Redesigning a nanobody against FrpC

The target is iron-regulated protein FrpC from Pseudomonas savastanoi, or possibly one domain of it.

Target sequence: MIHGGGGNDTFIFNAGYGYLEIDNAYSAGEAPILKFGVGITAASLTVTTTPSGNSLIITDGIEGDQVVLDYSLLYPNNGVKQIQFSDGSNMTDSQLIDLIGINSHENVVDHVS

Starting nanobody, numbered sequentially along the chain: QVQLQESGGGLVQAGDSLRLSCTTSGSTASDYNFGWFRQAPGEEREFGASIRWDDRTLYADSVKGRFTISRDNAKNTVYLQMNSLKAEDTAVYYCAAVDPSGKYYDDKYDYWGQGTQVTVSS

Computed backbone of the complex, before any changes:
Amino acid sequence: MIHGGGGNDTFIFNAGYGYLEIDNAYSAGEAPILKFGVGITAASLTVTTTPSGNSLIITDGIEGDQVVLDYSLLYPNNGVKQIQFSDGSNMTDSQLIDLIGINSHENVVDHVS
Amino acid sequence: QVQLQESGGGLVQAGDSLRLSCTTSGSTASDYNFGWFRQAPGEEREFGASIRWDDRTLYADSVKGRFTISRDNAKNTVYLQMNSLKAEDTAVYYCAAVDPSGKYYDDKYDYWGQGTQVTVSS
């Protein structure tokens, strides 16, 4: 578990890290970031919730890897404001919430593009 | 200081629809997170649906596609529209709320109503 002290922190999650729980309450106007390392893309993420519906759970398709954003669904300023990927792309906390229940492993990757 | 009152429960047939209401008082409820939870006899209370201060919604898998949570801030009321009801939806339904402007280390709602019974017969 990592306790954030607020502010504009950046949390790093590299492939194969394992379990990471982020307990981070921040002020309005701050924009803490969760940065994923090489090998983790938006398409590789699965986003679910804890059974209470209060916290986000992010997995990257690698066995044992899991990020929990404590109370991120209950409070607008808990967890992180932005997700960043090693390719320079990003995702907002709102876009992360929109992924709940969407299995990124089964997105349209098998279809002729 | 927020008080919640559920209404709209009752006895219905499988396949019917029912709308629950949760009226808030004691402070401005427009900025709160709301959830509907349910508890069947002999079961633990389970999450059903929630609506956030930003109007995003979340549903348990068991109700997704059948239940819709919504909010009317002018009436200080949160609704649960329950369609295609099944016998397994029989439960006491609780409205719950939490003030999202706080910072907490617990993953629980602070305010709860007394519950309204929904009974779905075959």
């Amino acid at each position: 578990m990592i306790h954030g002290g607020g502010g504009n922190d950046t949390f790093i999650f590299n492939a194969g890290y394992g379990y990471l729980e982020i307990d981070n309450a921040y002020s309005a106007g701050e924009a803490p970031i969760l940065k994923f390392g090489v090998g983790i893309t938006a398409a590789s993420l699965t986003v679910t919730t804890t059974p209470s519906g209060n916290s986000l759970i992010i997995t990257d398709g690698i066995e044992g890897d899991q990020v929990v954003l404590d109370y991120s669904l209950l409070y607008p300023n808990n967890g992180v404001k932005q997700i960043q990927f090693s390719d320079g792309s990003n995702m907002t906390d709102s876009q992360l919430i929109d992924l709940i229940g969407i299995n990124s492993h089964e997105n349209v990757v098998d279809h002729v593009s | 200081q927020v008080q919640l009152q559920e209404s709209g429960g009752g006895l219905v047939q499988a396949g019917d629809s029912l709308r629950l209401s949760c009226t808030t008082s004691g402070s401005t409820a427009s900025d709160y997170n709301f959830g509907w939870f349910r508890q069947a006899p002999g079961e633990e209370r389970e999450f059903g649906a929630s609506i956030r201060w930003d109007d995003r919604t979340l549903y348990a898998d068991s109700v997704k596609g059948r239940f819709t949570i919504s909010r009317d801030n002018a009436k200080n009321t949160v609704y649960l529209q329950m369609n295609s009801l099944k016998a397994e939806d029989t439960a006491v339904y609780y409205c719950a709320a939490v003030d999202p402007s706080g910072k907490y280390y617990d993953d629980k709602y602070d305010y709860w109503g007394q519950g309204t019974q929904v009974t779905v017969s075959s």

Every structure and binding outcome described here is computed rather than measured.

Problem: What does p.Val98Ser do in the nanobody's CDR3?

Solution: It is predicted to bind more weakly. Val98 only grazes target Leu74 and Tyr75, and with serine the complex cannot be modelled reliably. A hydroxyl may be a poor fit beside these hydrophobic side chains.

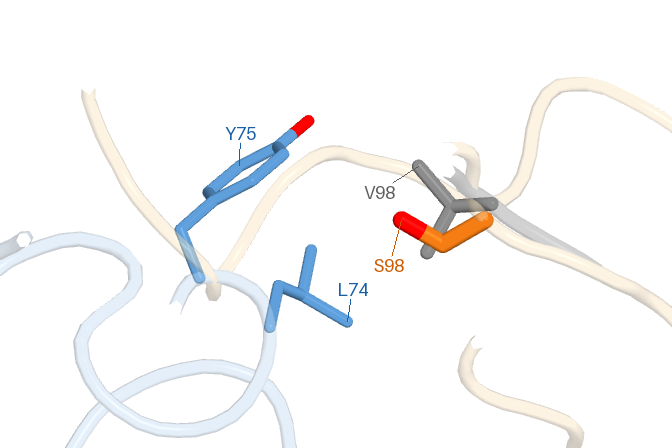
p.Val98Ser overlaid on the earlier pose near target Leu74 and Tyr75, with the old side chain gray, the new one orange and target residues blue. In every panel, a dashed line is a polar contact in that particular model; the text goes by what most predictions agree on, which may be fewer bonds.

Problem: How does p.Leu58Tyr/p.Lys103Arg fare?

Solution: It ranks lower, with an uncertain pose. In the baseline, CDR2's Leu58 rests against target Leu73 and Ile100, while CDR3's Lys103 has no consistent partner. Tyrosine may be too bulky there, but either substitution could be responsible.

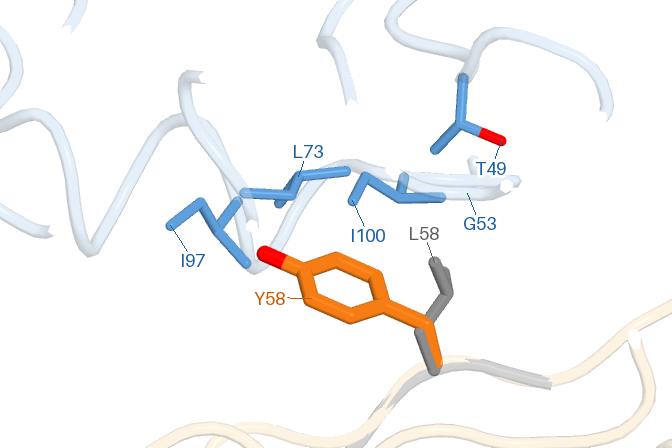
p.Leu58Tyr overlaid on the earlier pose, with target Thr49, Leu73 and Ile100.

Problem: What about p.Asp107Glu in CDR3?

Solution: Predicted affinity is about the same. Both residues lean on target Tyr71 and form a backbone hydrogen bond with target Asn54, which a longer side chain need not disturb. The baseline stays.

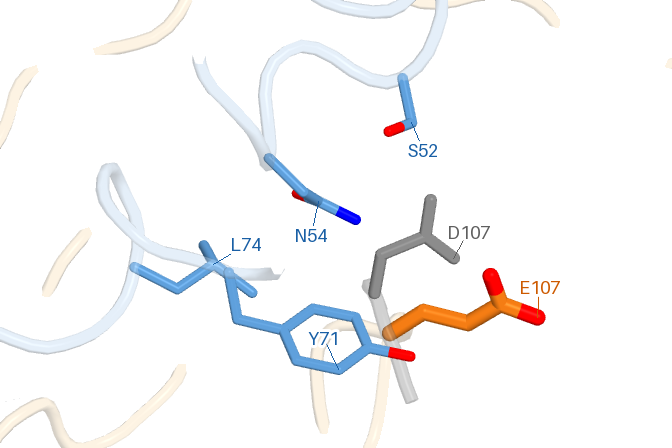
p.Asp107Glu beside target Asn54 and Tyr71.

Problem: Next door in CDR3, what does p.Lys108Pro do?

Solution: It is predicted to improve binding and becomes the baseline. Lysine only brushes target Leu74, whereas proline settles against target Asn54, Tyr71 and Leu74. The nanobody's Asp107 loses its hold on Asn54 and Tyr71, but the compact, nonpolar ring seems to more than compensate, perhaps also by stiffening the loop.

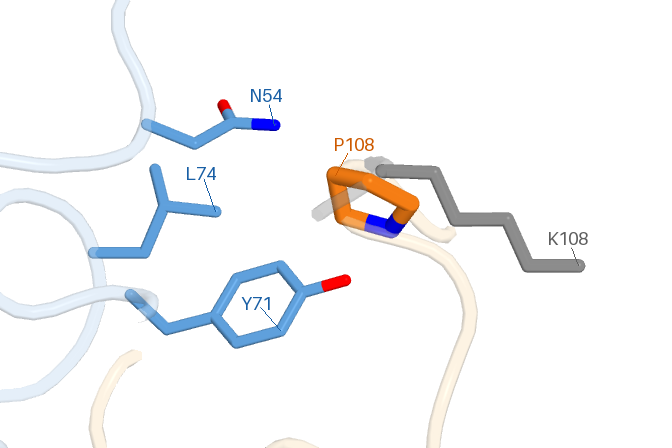
p.Lys108Pro with target Asn54, Tyr71 and Leu74.

Problem: How does p.Asn33Lys in CDR1 compare?

Solution: It ranks far lower. Asn33 hydrogen-bonds to the backbone of target Leu74, and the lysine design has no dependable pose. A long, charged side chain is probably hard to accommodate so close to that leucine.

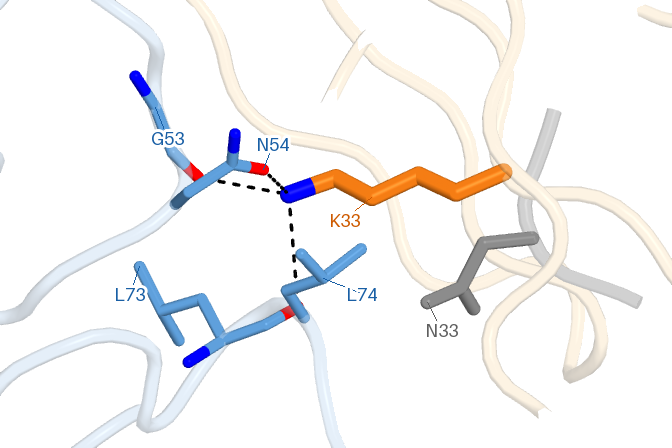
p.Asn33Lys near target Leu73 and Leu74.

Problem: What happens with p.Arg56Gly/p.Pro100Val?

Solution: Predicted affinity is lower, and the binding position becomes uncertain. CDR2's Arg56 lies against Ile97 in a target helix and forms a salt bridge with target Asp98, while CDR3's Pro100 skims target Leu74, Tyr75 and Pro76. Glycine removes a side chain and valine relaxes a backbone restraint, and either could be costly.

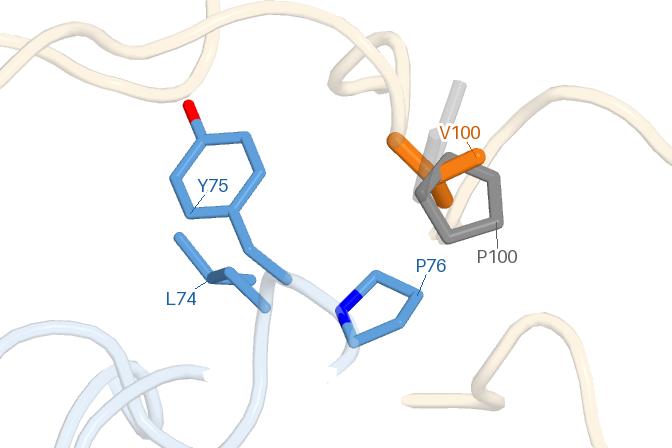
p.Pro100Val with target Leu74, Tyr75 and Pro76.

Problem: How does the CDR3 pair p.Gly102Val/p.Tyr109Met do?

Solution: It underperforms in silico. Nanobody position 102 stays marginally in touch with target Tyr75, but methionine only grazes target Leu74, where Tyr109 sat firmly. Losing the ring's broad surface is a plausible cause, though the valine may contribute.

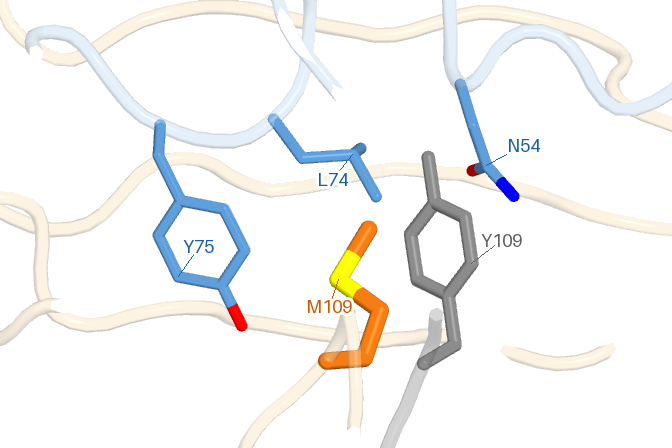
p.Tyr109Met with target Asn54, Leu74 and Tyr75.

Problem: What follows from p.Arg52Gln/p.Tyr109Asn?

Solution: This design is predicted to bind far more weakly, and no reliable pose emerges. CDR2's Arg52 hydrogen-bonds to the backbone of target Leu73, which glutamine may be too short to reach. In CDR3, asparagine offers target Leu74 little of tyrosine's nonpolar surface. The two effects cannot be separated.

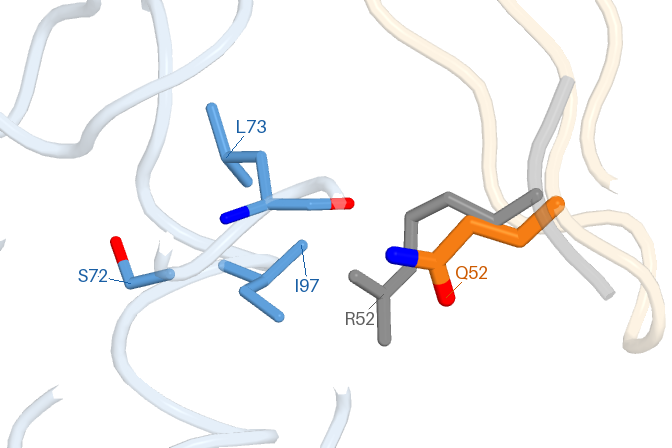
p.Arg52Gln overlaid on the earlier pose, with target Ser72, Leu73 and Ile97.

Problem: What about p.Gly102Pro/p.Tyr104Gly in CDR3?

Solution: The pair is predicted to impair binding. Both original residues lightly touch target Tyr75. Proline keeps that contact and brushes target Asn78, while Gly104 has no lasting partner. Such small differences explain little, so altered loop flexibility may be involved.

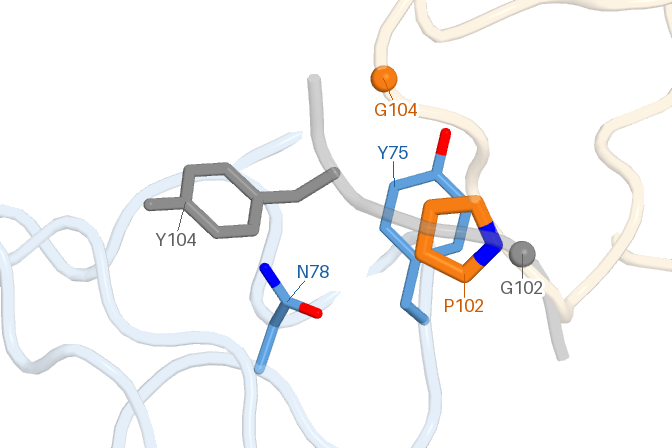
p.Gly102Pro/p.Tyr104Gly near target Tyr75 and Asn78, with the old binder overlaid on the new pose.

Problem: How does p.Pro108Arg in CDR3 compare?

Solution: It ranks lower. Proline's close fit with target Asn54, Tyr71 and Leu74 shrinks to a glancing touch on Leu74, although the nanobody's Asp107 regains Tyr71. Arginine behaves like the original lysine, suggesting that long, charged chains suit this spot poorly.

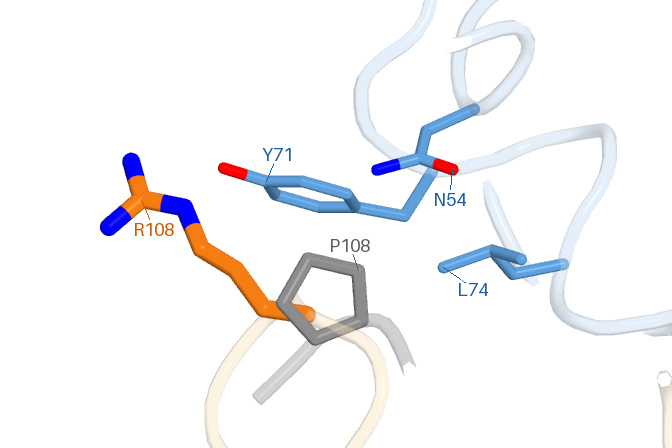
p.Pro108Arg with target Asn54, Tyr71 and Leu74.

Problem: What does p.Asn33Val do in CDR1?

Solution: It is predicted to bind far more tightly and becomes the baseline. The hydrogen bond to target Leu74's backbone gives way to nonpolar contact with that residue. The nanobody's Val98 also closes on Leu74, and its Leu58 trades target Leu73 for Thr49. Taken with the lysine result, this suggests that position 33 wants a small hydrophobic side chain.

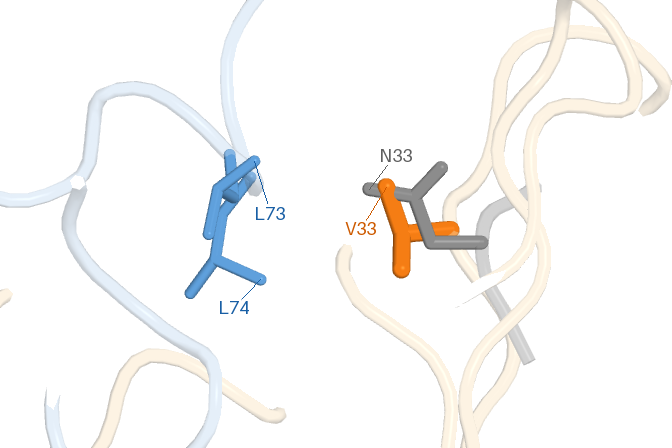
p.Asn33Val beside target Leu73 and Leu74.

Problem: How does p.Asp99Glu in CDR3 fare?

Solution: Its rank is essentially unchanged, and the baseline stays. Either acid only skims target Tyr75, so the extra length apparently finds nothing to engage.

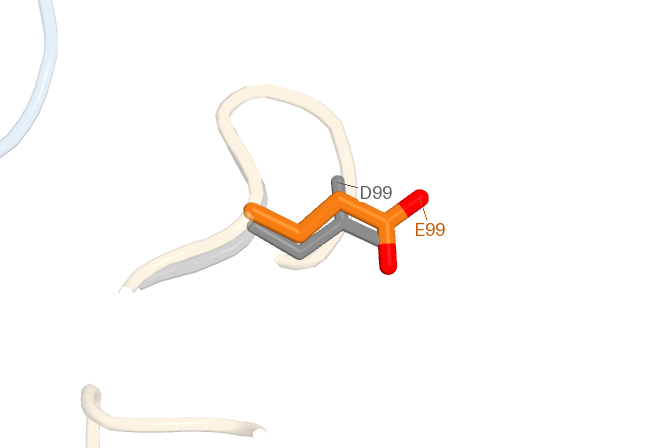
p.Asp99Glu, with no target residue near enough to draw.

Problem: What happens with p.Tyr105Leu in CDR3?

Solution: Predicted binding holds about level, leaving the baseline in place. Tyr105 rests on target Tyr71, forms a backbone hydrogen bond with it and also hydrogen-bonds to target Asn78. Leucine keeps none of this. The nanobody's Pro108 picks up target Tyr75, which may compensate, or the lost contacts may be worth little.

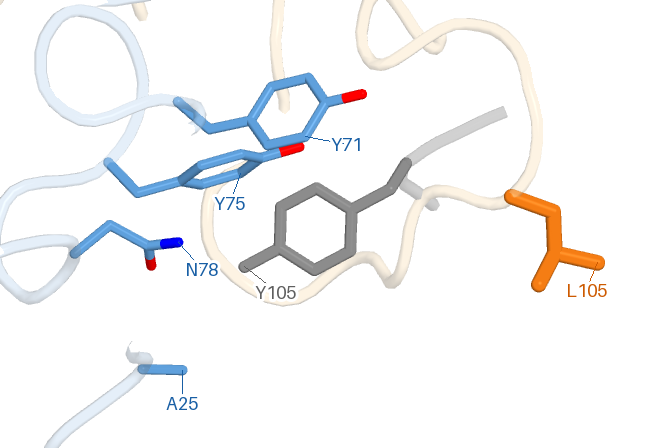
p.Tyr105Leu with target Tyr71, Tyr75 and Asn78.

Problem: How does the CDR2 pair p.Trp53Tyr/p.Arg56Phe do?

Solution: It ranks about the same and is not kept. Trp53 spans target Leu74, Tyr75 and Pro76, while tyrosine holds only Pro76. Phe56 gives up the salt bridge to target Asp98 but keeps target Ile97 and adds Ile100, and the nanobody's Pro108 gains target Tyr75. Nonpolar contact may be standing in for the charge pair.

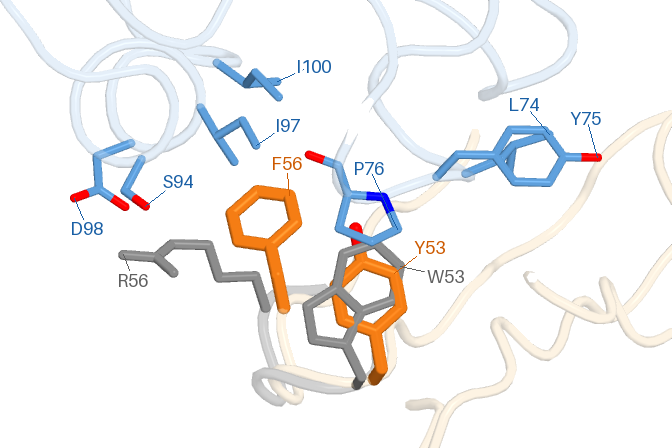
p.Trp53Tyr/p.Arg56Phe with target Leu74, Tyr75, Pro76, Ile97, Asp98 and Ile100.

Problem: What does p.Lys103Gly do in CDR3?

Solution: Predicted affinity hardly moves, so the baseline stays. Lys103 now lies along target Tyr75 and hydrogen-bonds to target Asn78, whereas glycine merely brushes Tyr75. The nanobody's Pro108 again gains Tyr75. As at position 105, the bond to Asn78 looks dispensable.

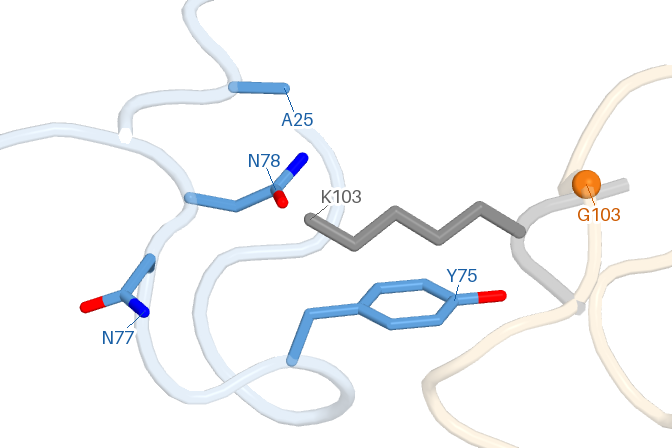
p.Lys103Gly near target Tyr75 and Asn78.

Problem: What about p.Pro108Ile in CDR3?

Solution: It underperforms by a wide margin in silico. Proline sits against target Tyr71 and Leu74, but isoleucine loses both and only grazes target Asn54. Being nonpolar is apparently not enough, which points to proline's shape or backbone restraint.

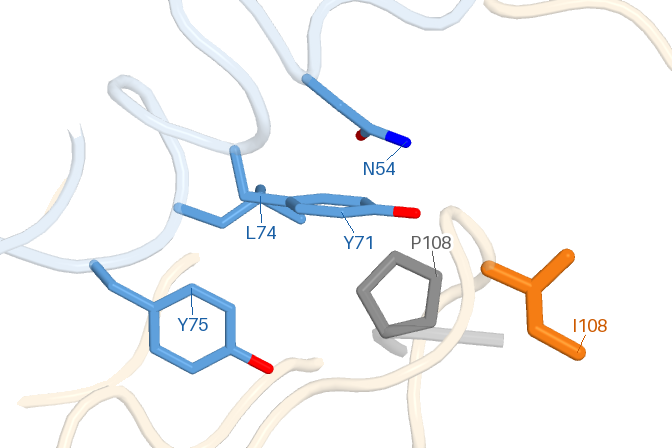
p.Pro108Ile with target Asn54, Tyr71 and Leu74.

Problem: How does p.Leu58Ile/p.Tyr104Ile compare?

Solution: It outperforms the baseline in silico and replaces it. In CDR2, Leu58 contacts target Thr49, Gly53 and Ile100, while Ile58 keeps Thr49 and swaps the others for target Leu73. CDR3's position 104 touches target Tyr75 only lightly either way. Isoleucine's branching may fit better against Leu73, but neither substitution can take sole credit.

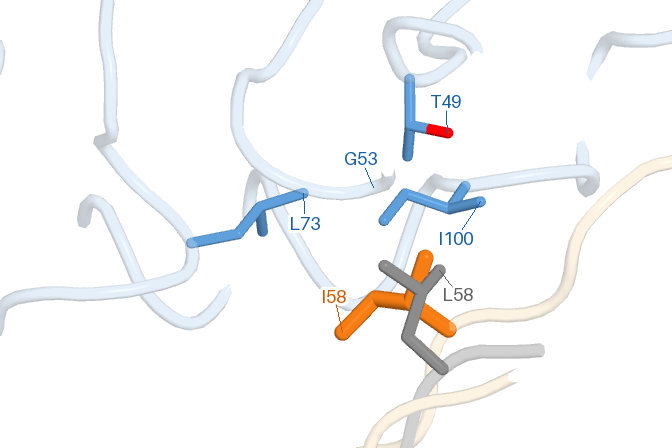
p.Leu58Ile with target Thr49, Gly53, Leu73 and Ile100.

Problem: What does p.Trp53Tyr do alone in CDR2?

Solution: It makes little difference to predicted binding and is not kept. Tyrosine again retains target Pro76 while losing target Leu74 and Tyr75, suggesting that a ring against Pro76 is sufficient.

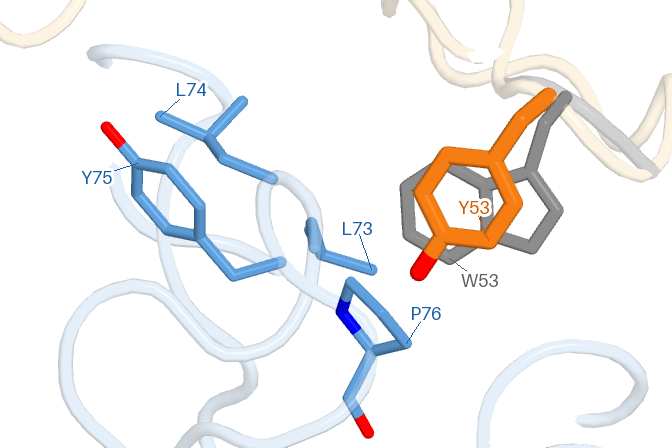
p.Trp53Tyr with target Leu74, Tyr75 and Pro76.

The best design overall is p.Asn33Val/p.Leu58Ile/p.Tyr104Ile/p.Lys108Pro. It ranks far higher than the starting nanobody, and its interface is predicted with confidence.

Final sequence: QVQLQESGGGLVQAGDSLRLSCTTSGSTASDYVFGWFRQAPGEEREFGASIRWDDRTIYADSVKGRFTISRDNAKNTVYLQMNSLKAEDTAVYYCAAVDPSGKIYDDPYDYWGQGTQVTVSS

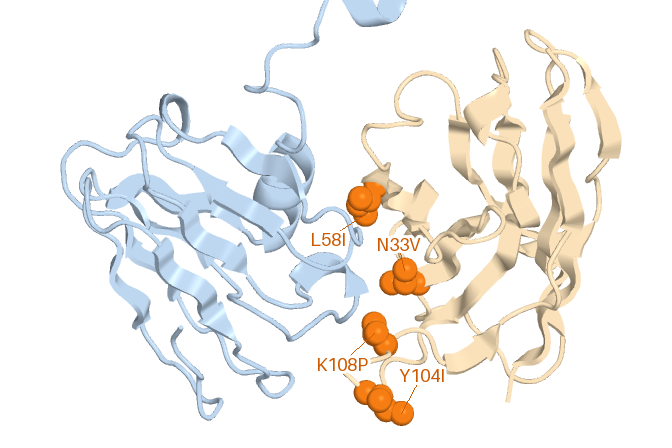
The final complex, with the target pale blue, the nanobody pale orange and side chains that differ from the start shown as orange spheres.

The predictions favor a close, nonpolar fit around target Leu74, which the nanobody surrounds with Val33, Trp53, Val98, Pro108 and Tyr109. The clearest preferences are for a small hydrophobic residue at 33 and for proline at 108, which also meets target Tyr71. Valine is favored over serine at 98, and either tryptophan or tyrosine serves at 53, against target Pro76.

Evidence from paired substitutions is less certain. It favors keeping the nanobody's Tyr109, its Arg52 for the backbone of target Leu73, and a branched aliphatic residue at 58 for target Thr49 and Leu73. Position 56 appears to need a large side chain against target Ile97, with or without the salt bridge to Asp98. Framework Phe47 meets target Ser52 and Gly53 but was never varied, while nanobody positions 99, 103, 105 and 107 tolerate some change.

The predictions argue against long, charged side chains at nanobody positions 33 and 108, isoleucine at 108 and, more tentatively, glycine at 56 or remodelling the loop at 102. They favor snug coverage of target Leu74 over preserving every hydrogen bond.